Q: How does an antibody grip a site where greasy strand residues lie among both acidic and basic side chains? The target is the UPF0235 protein COY05_03170 from unclassified Candidatus Peregrinibacteria, and the binder is an Fv, numbered sequentially along each chain.

Target: MTIDKKIIKISIPSSGYLRIKVIPKSQRTEITEILDDKENGPTYKIKIAAPAEKGKANATLIKFLSKELKIQTEKISIISGKTEHLKLVKISA

Starting Fv: VH: QVQLQQPGTELVKPGASVKLSCKASGYTFTKYYMHWVKQRPGQGLEWIGHIKVGNDNTNYNEKFKRMATLTVDKSSSTAYMQLSSLTSEDSAVYYCARGLLPLPGAMAYWGQGTSVTVSS VL: EIQMTQTTSSLSASLGDRVTISCRASQDIRMHVNWYQQKPDGTVKLLIYYAELLGSGVPSRFSGSGSGTDYSLTISNLEQEDIATYFCQQGYELPLTFGGGTKLEIK

Co-folded model of the target and the binder:
Amino acid sequence: MTIDKKIIKISIPSSGYLRIKVIPKSQRTEITEILDDKENGPTYKIKIAAPAEKGKANATLIKFLSKELKIQTEKISIISGKTEHLKLVKISA
Amino acid sequence: QVQLQQPGTELVKPGASVKLSCKASGYTFTKYYMHWVKQRPGQGLEWIGHIKVGNDNTNYNEKFKRMATLTVDKSSSTAYMQLSSLTSEDSAVYYCARGLLPLPGAMAYWGQGTSVTVSS
Amino acid sequence: EIQMTQTTSSLSASLGDRVTISCRASQDIRMHVNWYQQKPDGTVKLLIYYAELLGSGVPSRFSGSGSGTDYSLTISNLEQEDIATYFCQQGYELPLTFGGGTKLEIK
Repeated sequence: MTIDKKIIKISIPSSGYLRIKVIPKSQRTEITEILDDKENGPTYKIKIAAPAEKGKANATLIKFLSKELKIQTEKISIISGKTEHLKLVKISA
Repeated sequence: QVQLQQPGTELVKPGASVKLSCKASGYTFTKYYMHWVKQRPGQGLEWIGHIKVGNDNTNYNEKFKRMATLTVDKSSSTAYMQLSSLTSEDSAVYYCARGLLPLPGAMAYWGQGTSVTVSS
Repeated sequence: EIQMTQTTSSLSASLGDRVTISCRASQDIRMHVNWYQQKPDGTVKLLIYYAELLGSGVPSRFSGSGSGTDYSLTISNLEQEDIATYFCQQGYELPLTFGGGTKLEIK
């Protein structure tokens, strides 16, 4: 019996803003799900292999997005939700 | 679809209290802040305060702290604002408005407002 | 607390015009500006949040811009339904505060 693997890639909206829900204290850093609804649009659920401590999960997220999107880390800013699991992230041109 | 349902009018005597309701539907009530906003006739908007529905944490504009009390009933998905010791200056339209995530200070959806008239 | 100033209290423009409404904060608010439309019947709608992001279901003829203390709302190709009062609001710190409003009339 074959189980299909879902490969989740980030599609950057034309606005340049991403909605990300972080799950800290995970074994691996990975995108696990796209949460979607009519009001909020896509939210990427990302497990983070880092403690929930301020700065550590955020730094790991920025490094992961930099690698995933192939952009420099200074192009990635957490605009809102720095101390919360739901974050608004800006990708600069 | 997100809806916030408020009664249209309330008539109240000076010195009395009123409890305004805001019935929420179409979303997960406990995930969001509910804001309350005052508008006197022909005037601008004043933020009264907000409540984070999931944990009942409140913040008030100092101007309203002694007269306004924000509560929620999670089982009915209803937010409440009690206004006490009303005077004629409290005659206004009062809106409830749901915050946006992850920017809870943005008020994404508004009720139609309740017109409170305080008359002797 | 942060004061939000809309120096233009009323504005008159023609159908099809481009209109810009300005808002100034008493301190740097780091793009935490939201714009609302209040129709004559009292209904209120979020148009723009975080200075430049379009609210749900808002037509693309609405746009926001600015930084620091100076922000603006632009309405291109003005339509009859745009008769309303427009408020800016800062979401940077509590208490949340609104500008005094700009009433838009179409001739």

A: It has to match shape and charge together. Every structure here, and every gain, loss or tie, is a computational estimate, not a measurement. Initially, VH L101, P102 and L103 cover the patch around target S80, L86 and L88, while VH R98 and Y109 meet target E39. VL Y50, E52 and L53 gather around target Y17.

Q: What is the expected binding outcome of K to R at position 52 and L to K at position 100, both in VH?

A: Probably improved binding, making this candidate the incumbent. Neither position had a steady contact. Now R52, in CDR-H2, grazes target E84, and K100, in CDR-H3, brushes target E39 and N40, although VH L101 slips off target L86. Positive charge near the glutamates plausibly helps, but either edit could be responsible.

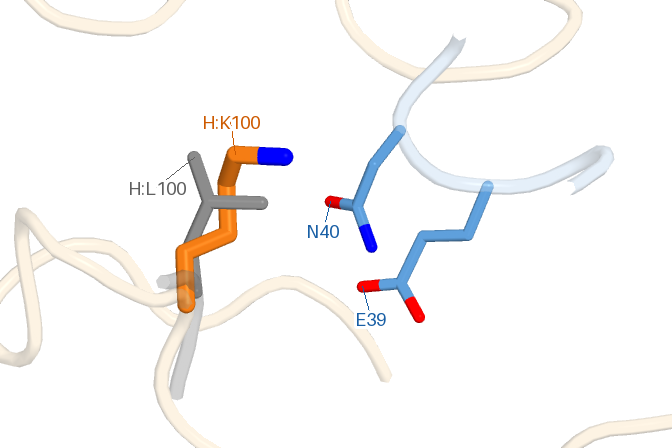
VH L to K at position 100 beside target E39 and N40, with the old side chain gray, the new one orange and target residues blue. These views use one predicted model apiece and draw its polar contacts as dashes; the text goes by what most predictions agree on, which may be fewer bonds.

Q: Are Y to W at position 50 and S to L at position 56, in VL, an improvement or a regression?

A: A predicted regression. In CDR-L2, W50 still rests against target Y17 and I79 and adds a hydrogen bond to Y17. But leucine cannot make the hydrogen bond S56 made to the target K38 backbone, and it only skims K38 and E39. That loss may outweigh the gain.

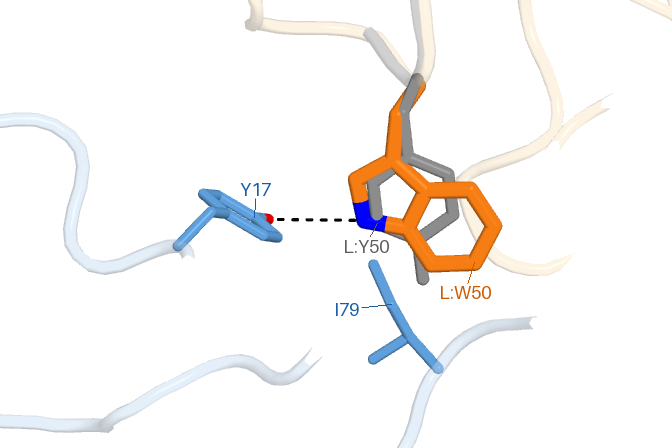
VL Y to W at position 50, with target Y17 and I79.

Q: After L to M at position 101 and A to D at position 108, in VH, does the binder attach better?

A: No, it is predicted to attach less well. M101 keeps the backbone hydrogen bond to target R19, and VH Y109 gains one to target E39. However, D108 puts a negative charge near E39, which alanine merely grazed, so repulsion is a likely cause.

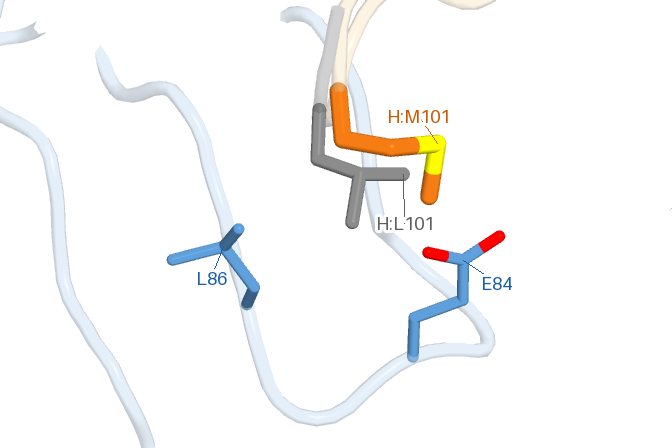
VH L to M at position 101, with target E84 and L86.

Q: Tighter, looser or the same with A to E at VH position 108 and Y to D at VL position 50?

A: Much looser, by prediction, with no reliable pose. Presumably E108 repels target E39, while the small, charged D50 cannot replace a ring lying against target Y17 and I79.

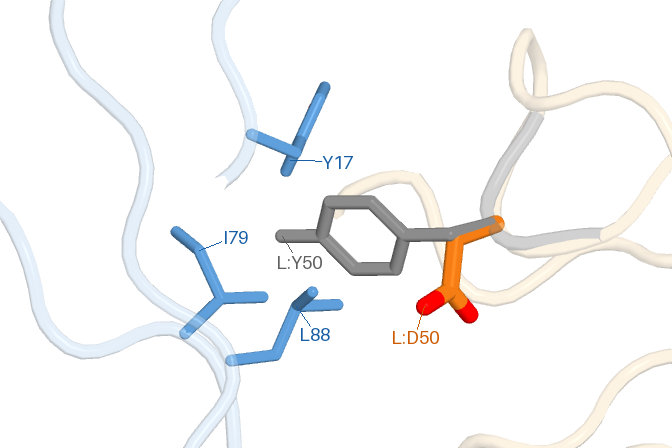
VL Y to D at position 50, overlaid on the earlier design's pose, with target Y17, I79 and L88.

Q: Does binding improve on the incumbent with VH L to I at position 103, A to V at position 108 and Y to E at position 109?

A: No, predicted binding falls sharply, and the placement becomes uncertain. Y109 lay against target E39, where another glutamate would probably be repelled. Isoleucine's earlier branch may also fit target S80 and L88 less well than leucine, and valine adds bulk near E39.

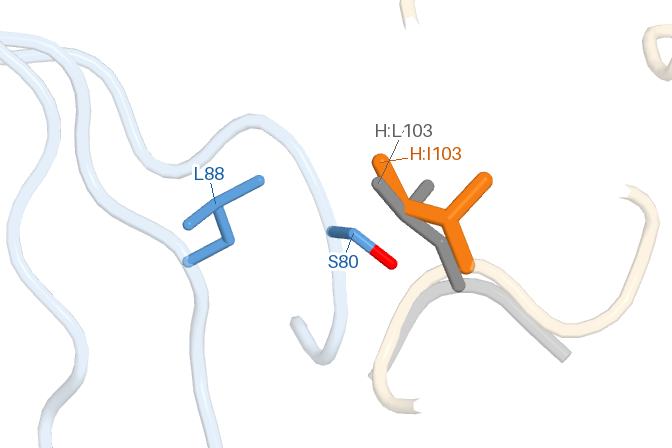
VH L to I at position 103, with target S80 and L88.

Q: How is binding affected by R to K at position 52 and P to S at position 102, in VH?

A: Very negatively in the model, which settles on no pose. K52 undoes the arginine that grazed target E84. P102 nestled against target S80, L86, K87 and L88, with a backbone hydrogen bond to S80, and serine offers less nonpolar surface there.

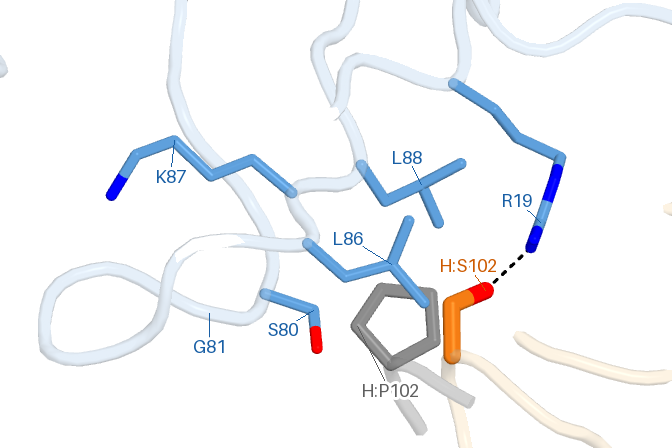
VH P to S at position 102, with target R19, S80 and L86 to L88.

Q: What outcome is expected from L to Y at VH position 103 and L to M at VL position 53?

A: Probably greatly diminished binding, without a dependable pose. Tyrosine may be too bulky for leucine's place against target S80 and L88, and flexible methionine may sit less snugly on target Y17.

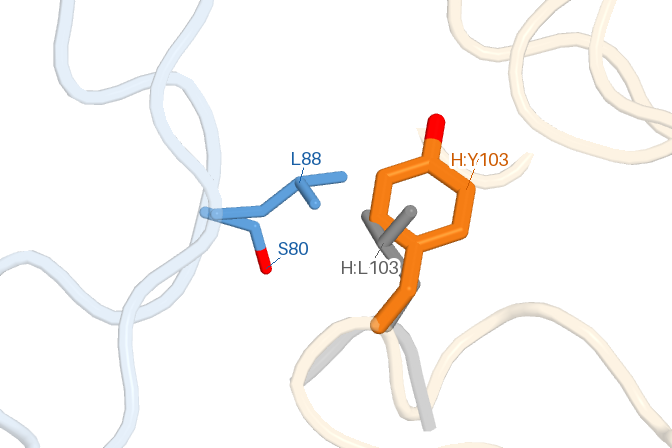
VH L to Y at position 103, with target S80 and L88.

Q: Improvement or regression for VH R to K at position 52, R to H at position 98 and A to N at position 108?

A: A large predicted regression, with the docking unresolved. Histidine is shorter than arginine and mostly neutral, so it is unlikely to preserve R98's salt bridge to target E39. The edits near target E84 and E39 at positions 52 and 108 could also contribute.

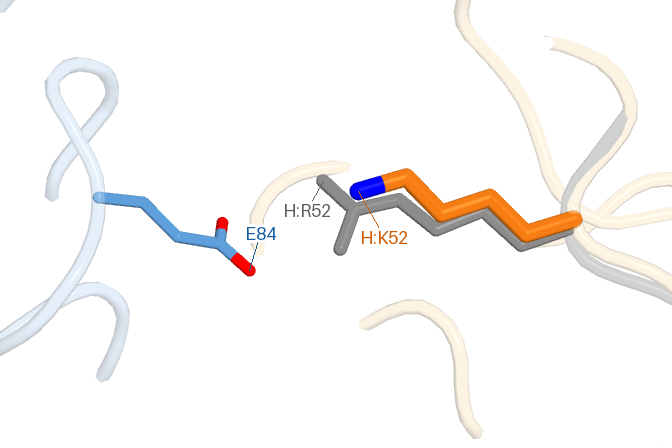
VH R to K at position 52, with target E84.

Q: Does it attach better after G to S at position 99 and K to I at position 100, in VH?

A: No, the prediction is weaker attachment. Position 99 makes no steady contact either way, and I100 brushes target E39 and N40 as lysine did. Losing the positive charge may matter, as may losing glycine's flexibility.

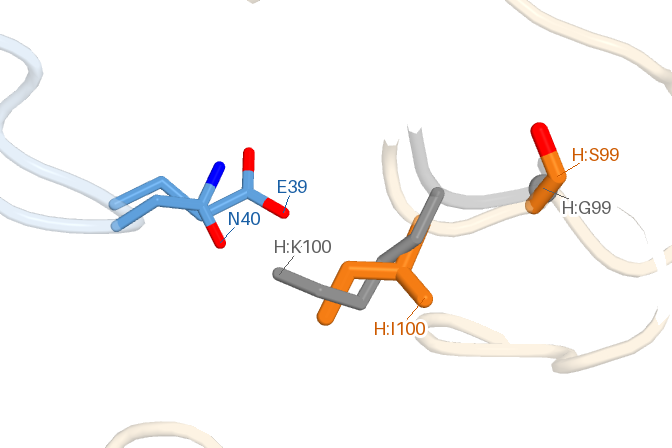
VH K to I at position 100 and G to S at position 99, with target E39 and N40.

Q: What is the verdict on VH P to T at position 102 and Y to H at position 109?

A: Far looser, as computed, and no trustworthy pose emerges. Threonine brings a hydroxyl to proline's largely nonpolar seat by target L86 and L88, while histidine shrinks the ring against target E39.

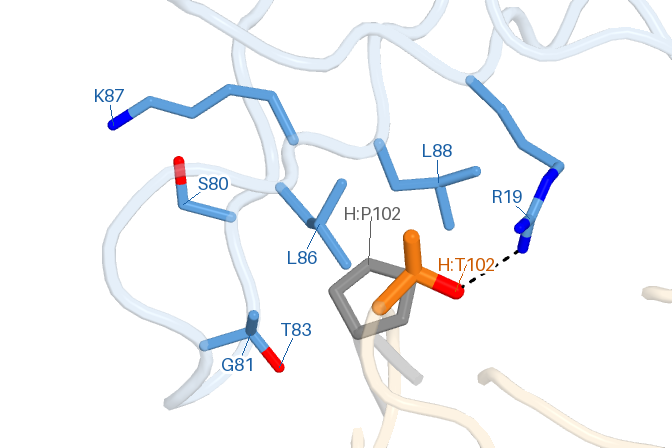
VH P to T at position 102, with target R19, S80 and L86 to L88.

Q: Is binding better than the incumbent's with VH P to L at position 102 and Y to H at position 109?

A: No, predicted binding declines, though less steeply. L102 retains the backbone bond to target S80 and lies against R19, L86, K87 and L88. H109 hydrogen-bonds to target E39, and VH L101 regains target L86 but loses its bond to R19. Only position 102 differs from the previous candidate, so leucine outperforms threonine here, probably by being more hydrophobic.

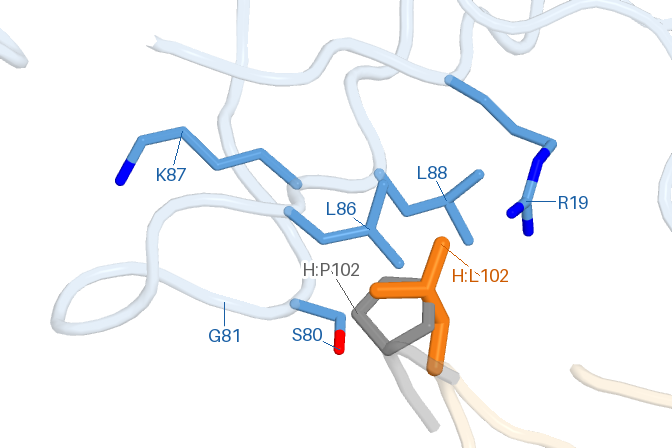
VH P to L at position 102, with target R19, S80 and L86 to L88.

Q: How is binding affected by L to P at VH position 101, with Y to H at position 50 and Y to K at position 92 in VL?

A: Positively, the model says, and this becomes the incumbent. P101 keeps the backbone bond to target R19, H50 still rests on target Y17 and I79, and position 92, in CDR-L3, still lacks steady contact. Proline may stiffen the loop, but these contacts do not explain the gain. In this model, VH R52 and K100 form salt bridges to target E84 and E39, respectively.

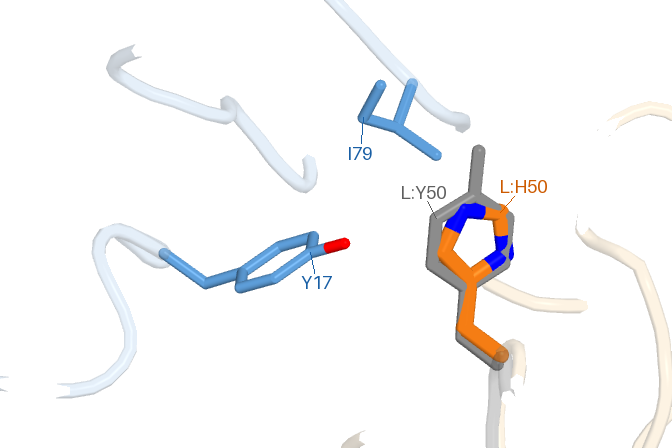
VL Y to H at position 50, with target Y17 and I79.

Q: What is expected of K to Q at VH position 100 and H to E at VL position 50?

A: Probably much diminished binding, with no credible pose. K100 paired with target E39 and hydrogen-bonded to N40, and neutral glutamine cannot form a salt bridge. E50, like the earlier aspartate, trades the ring against target Y17 and I79 for an acid.

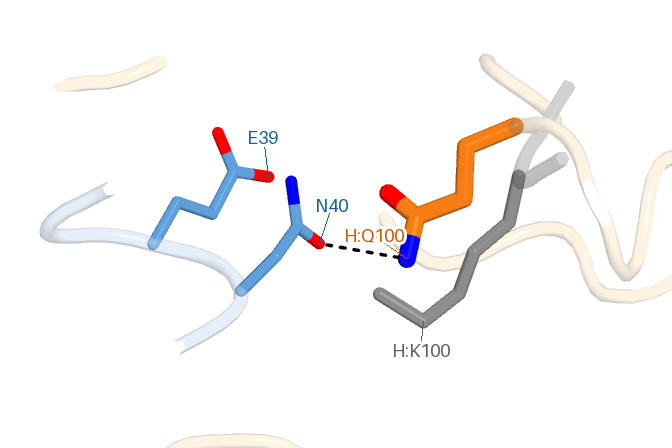
VH K to Q at position 100, with target E39 and N40.

Q: Are K to R at VH position 100 and E to D at VL position 52 an improvement or a regression?

A: A severe predicted regression, leaving the pose in doubt. Both edits conserve charge, which suggests geometry matters. Aspartate may be too short for E52's salt bridge to target K90 and hydrogen bond to Y17, or arginine too bulky beside target E39 and N40.

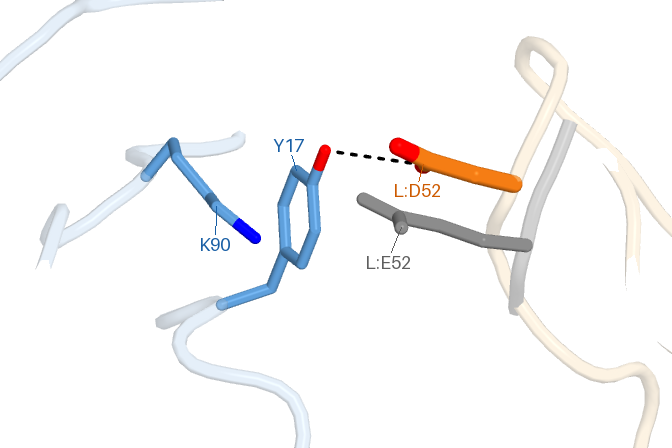
VL E to D at position 52, with target Y17 and K90.

Q: Does it attach better with VH R to P at position 52 and L to Q at position 103?

A: No, it is expected to attach far less well. P52 gives up the salt bridge to target E84. Polar Q103 still touches target L88 but no longer S80. Both losses could contribute.

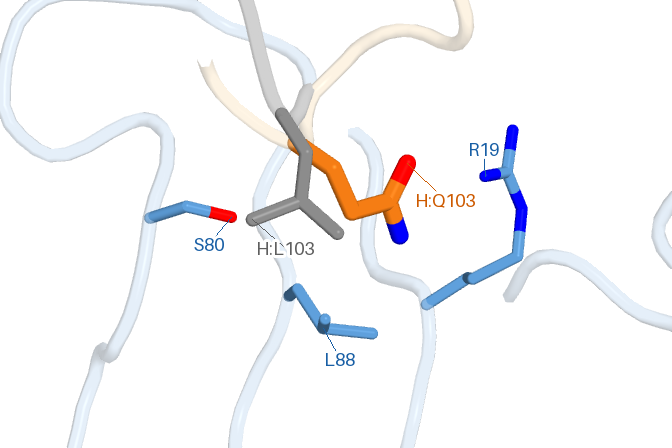
VH L to Q at position 103, with target R19, S80 and L88.

Q: Tighter, looser or the same for P to S at VH position 102 and S to Y at VL position 56?

A: Far looser, in the prediction. S102 keeps the backbone bond to target S80 and hydrogen-bonds to R19, but of proline's packing only L86 remains, and VH P101 loses its bond to R19. Y56 leans more fully on target K38 and E39 than serine did, apparently without compensating.

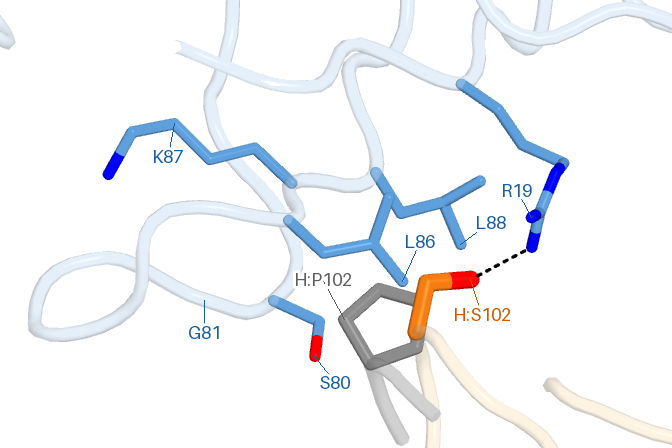
VH P to S at position 102, with target R19, S80 and L86 to L88.

Q: Does binding improve with G to L at VH position 105 and L to A at VL position 96?

A: Yes, predicted binding improves, and this candidate takes over as the incumbent. Neither position, in CDR-H3 and CDR-L3 respectively, steadily touches the target before or after. Any effect is presumably indirect, perhaps through loop packing.

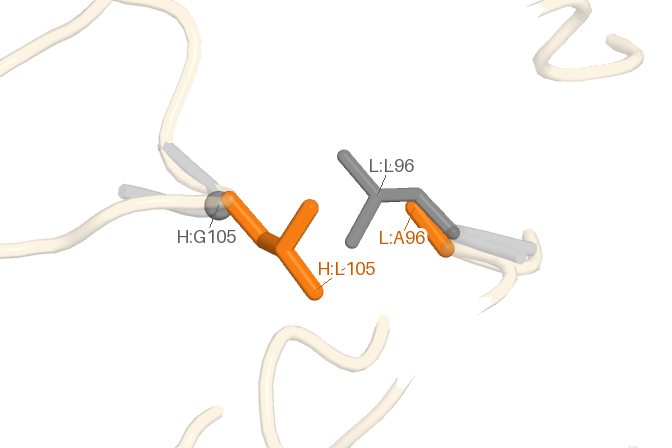
VH G to L at position 105 and VL L to A at position 96, with no target residue close enough to draw.

Q: How is binding affected by N to D at position 57 and A to V at position 106, in VH?

A: It is hardly affected in the prediction, so the incumbent stays. Both positions remain without steady contact, although VH P101 now touches target L86.

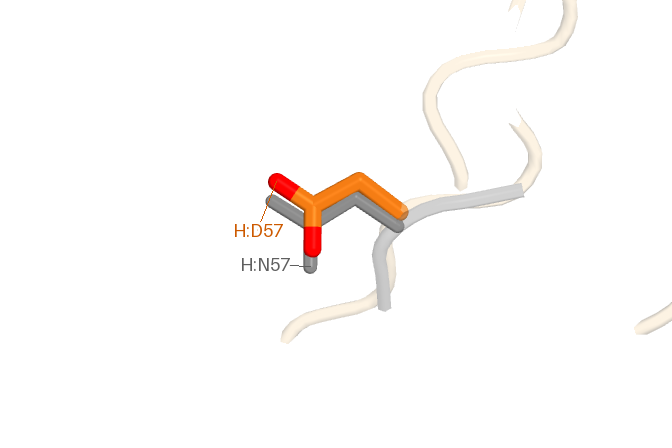
VH N to D at position 57, with no target residue close enough to draw.

Q: Which design is best overall?

A: The incumbent, which carries VH R52, K100, P101 and L105 with VL H50, K92 and A96. It is predicted to bind far better than the starting Fv, with a confidently modelled interface.

Final Fv: VH: QVQLQQPGTELVKPGASVKLSCKASGYTFTKYYMHWVKQRPGQGLEWIGHIRVGNDNTNYNEKFKRMATLTVDKSSSTAYMQLSSLTSEDSAVYYCARGKPPLPLAMAYWGQGTSVTVSS VL: EIQMTQTTSSLSASLGDRVTISCRASQDIRMHVNWYQQKPDGTVKLLIYHAELLGSGVPSRFSGSGSGTDYSLTISNLEQEDIATYFCQQGKELPATFGGGTKLEIK

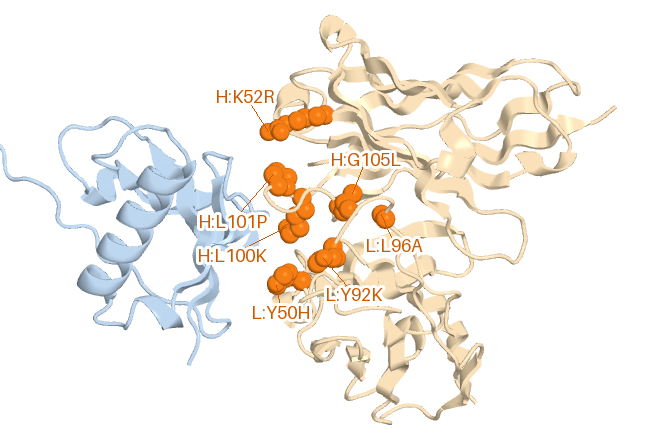
The whole final complex, with the target pale blue, the binder pale orange and side chains that differ from the start as orange spheres.

Q: What does this target want from a binder?

A: The predictions favor positive charge facing its glutamates: VH R98 and K100 at E39, and VH R52 at E84. They favor compact nonpolar side chains, VH P102 and L103, on the patch around target S80, L86 and L88, with backbone bonds from VH P101 and P102 to R19 and S80. VH Y109 and VL S56 flank target E39. Around target Y17, they favor a modest ring at VL position 50, leucine at 53 and a glutamate at 52 that reaches target K90.

They disfavor acids at VH 108 or 109 and VL 50, polar replacements at VH 102 or 103, and removing the charges that form salt bridges. Since every candidate combines edits, these preferences for individual positions remain inferences.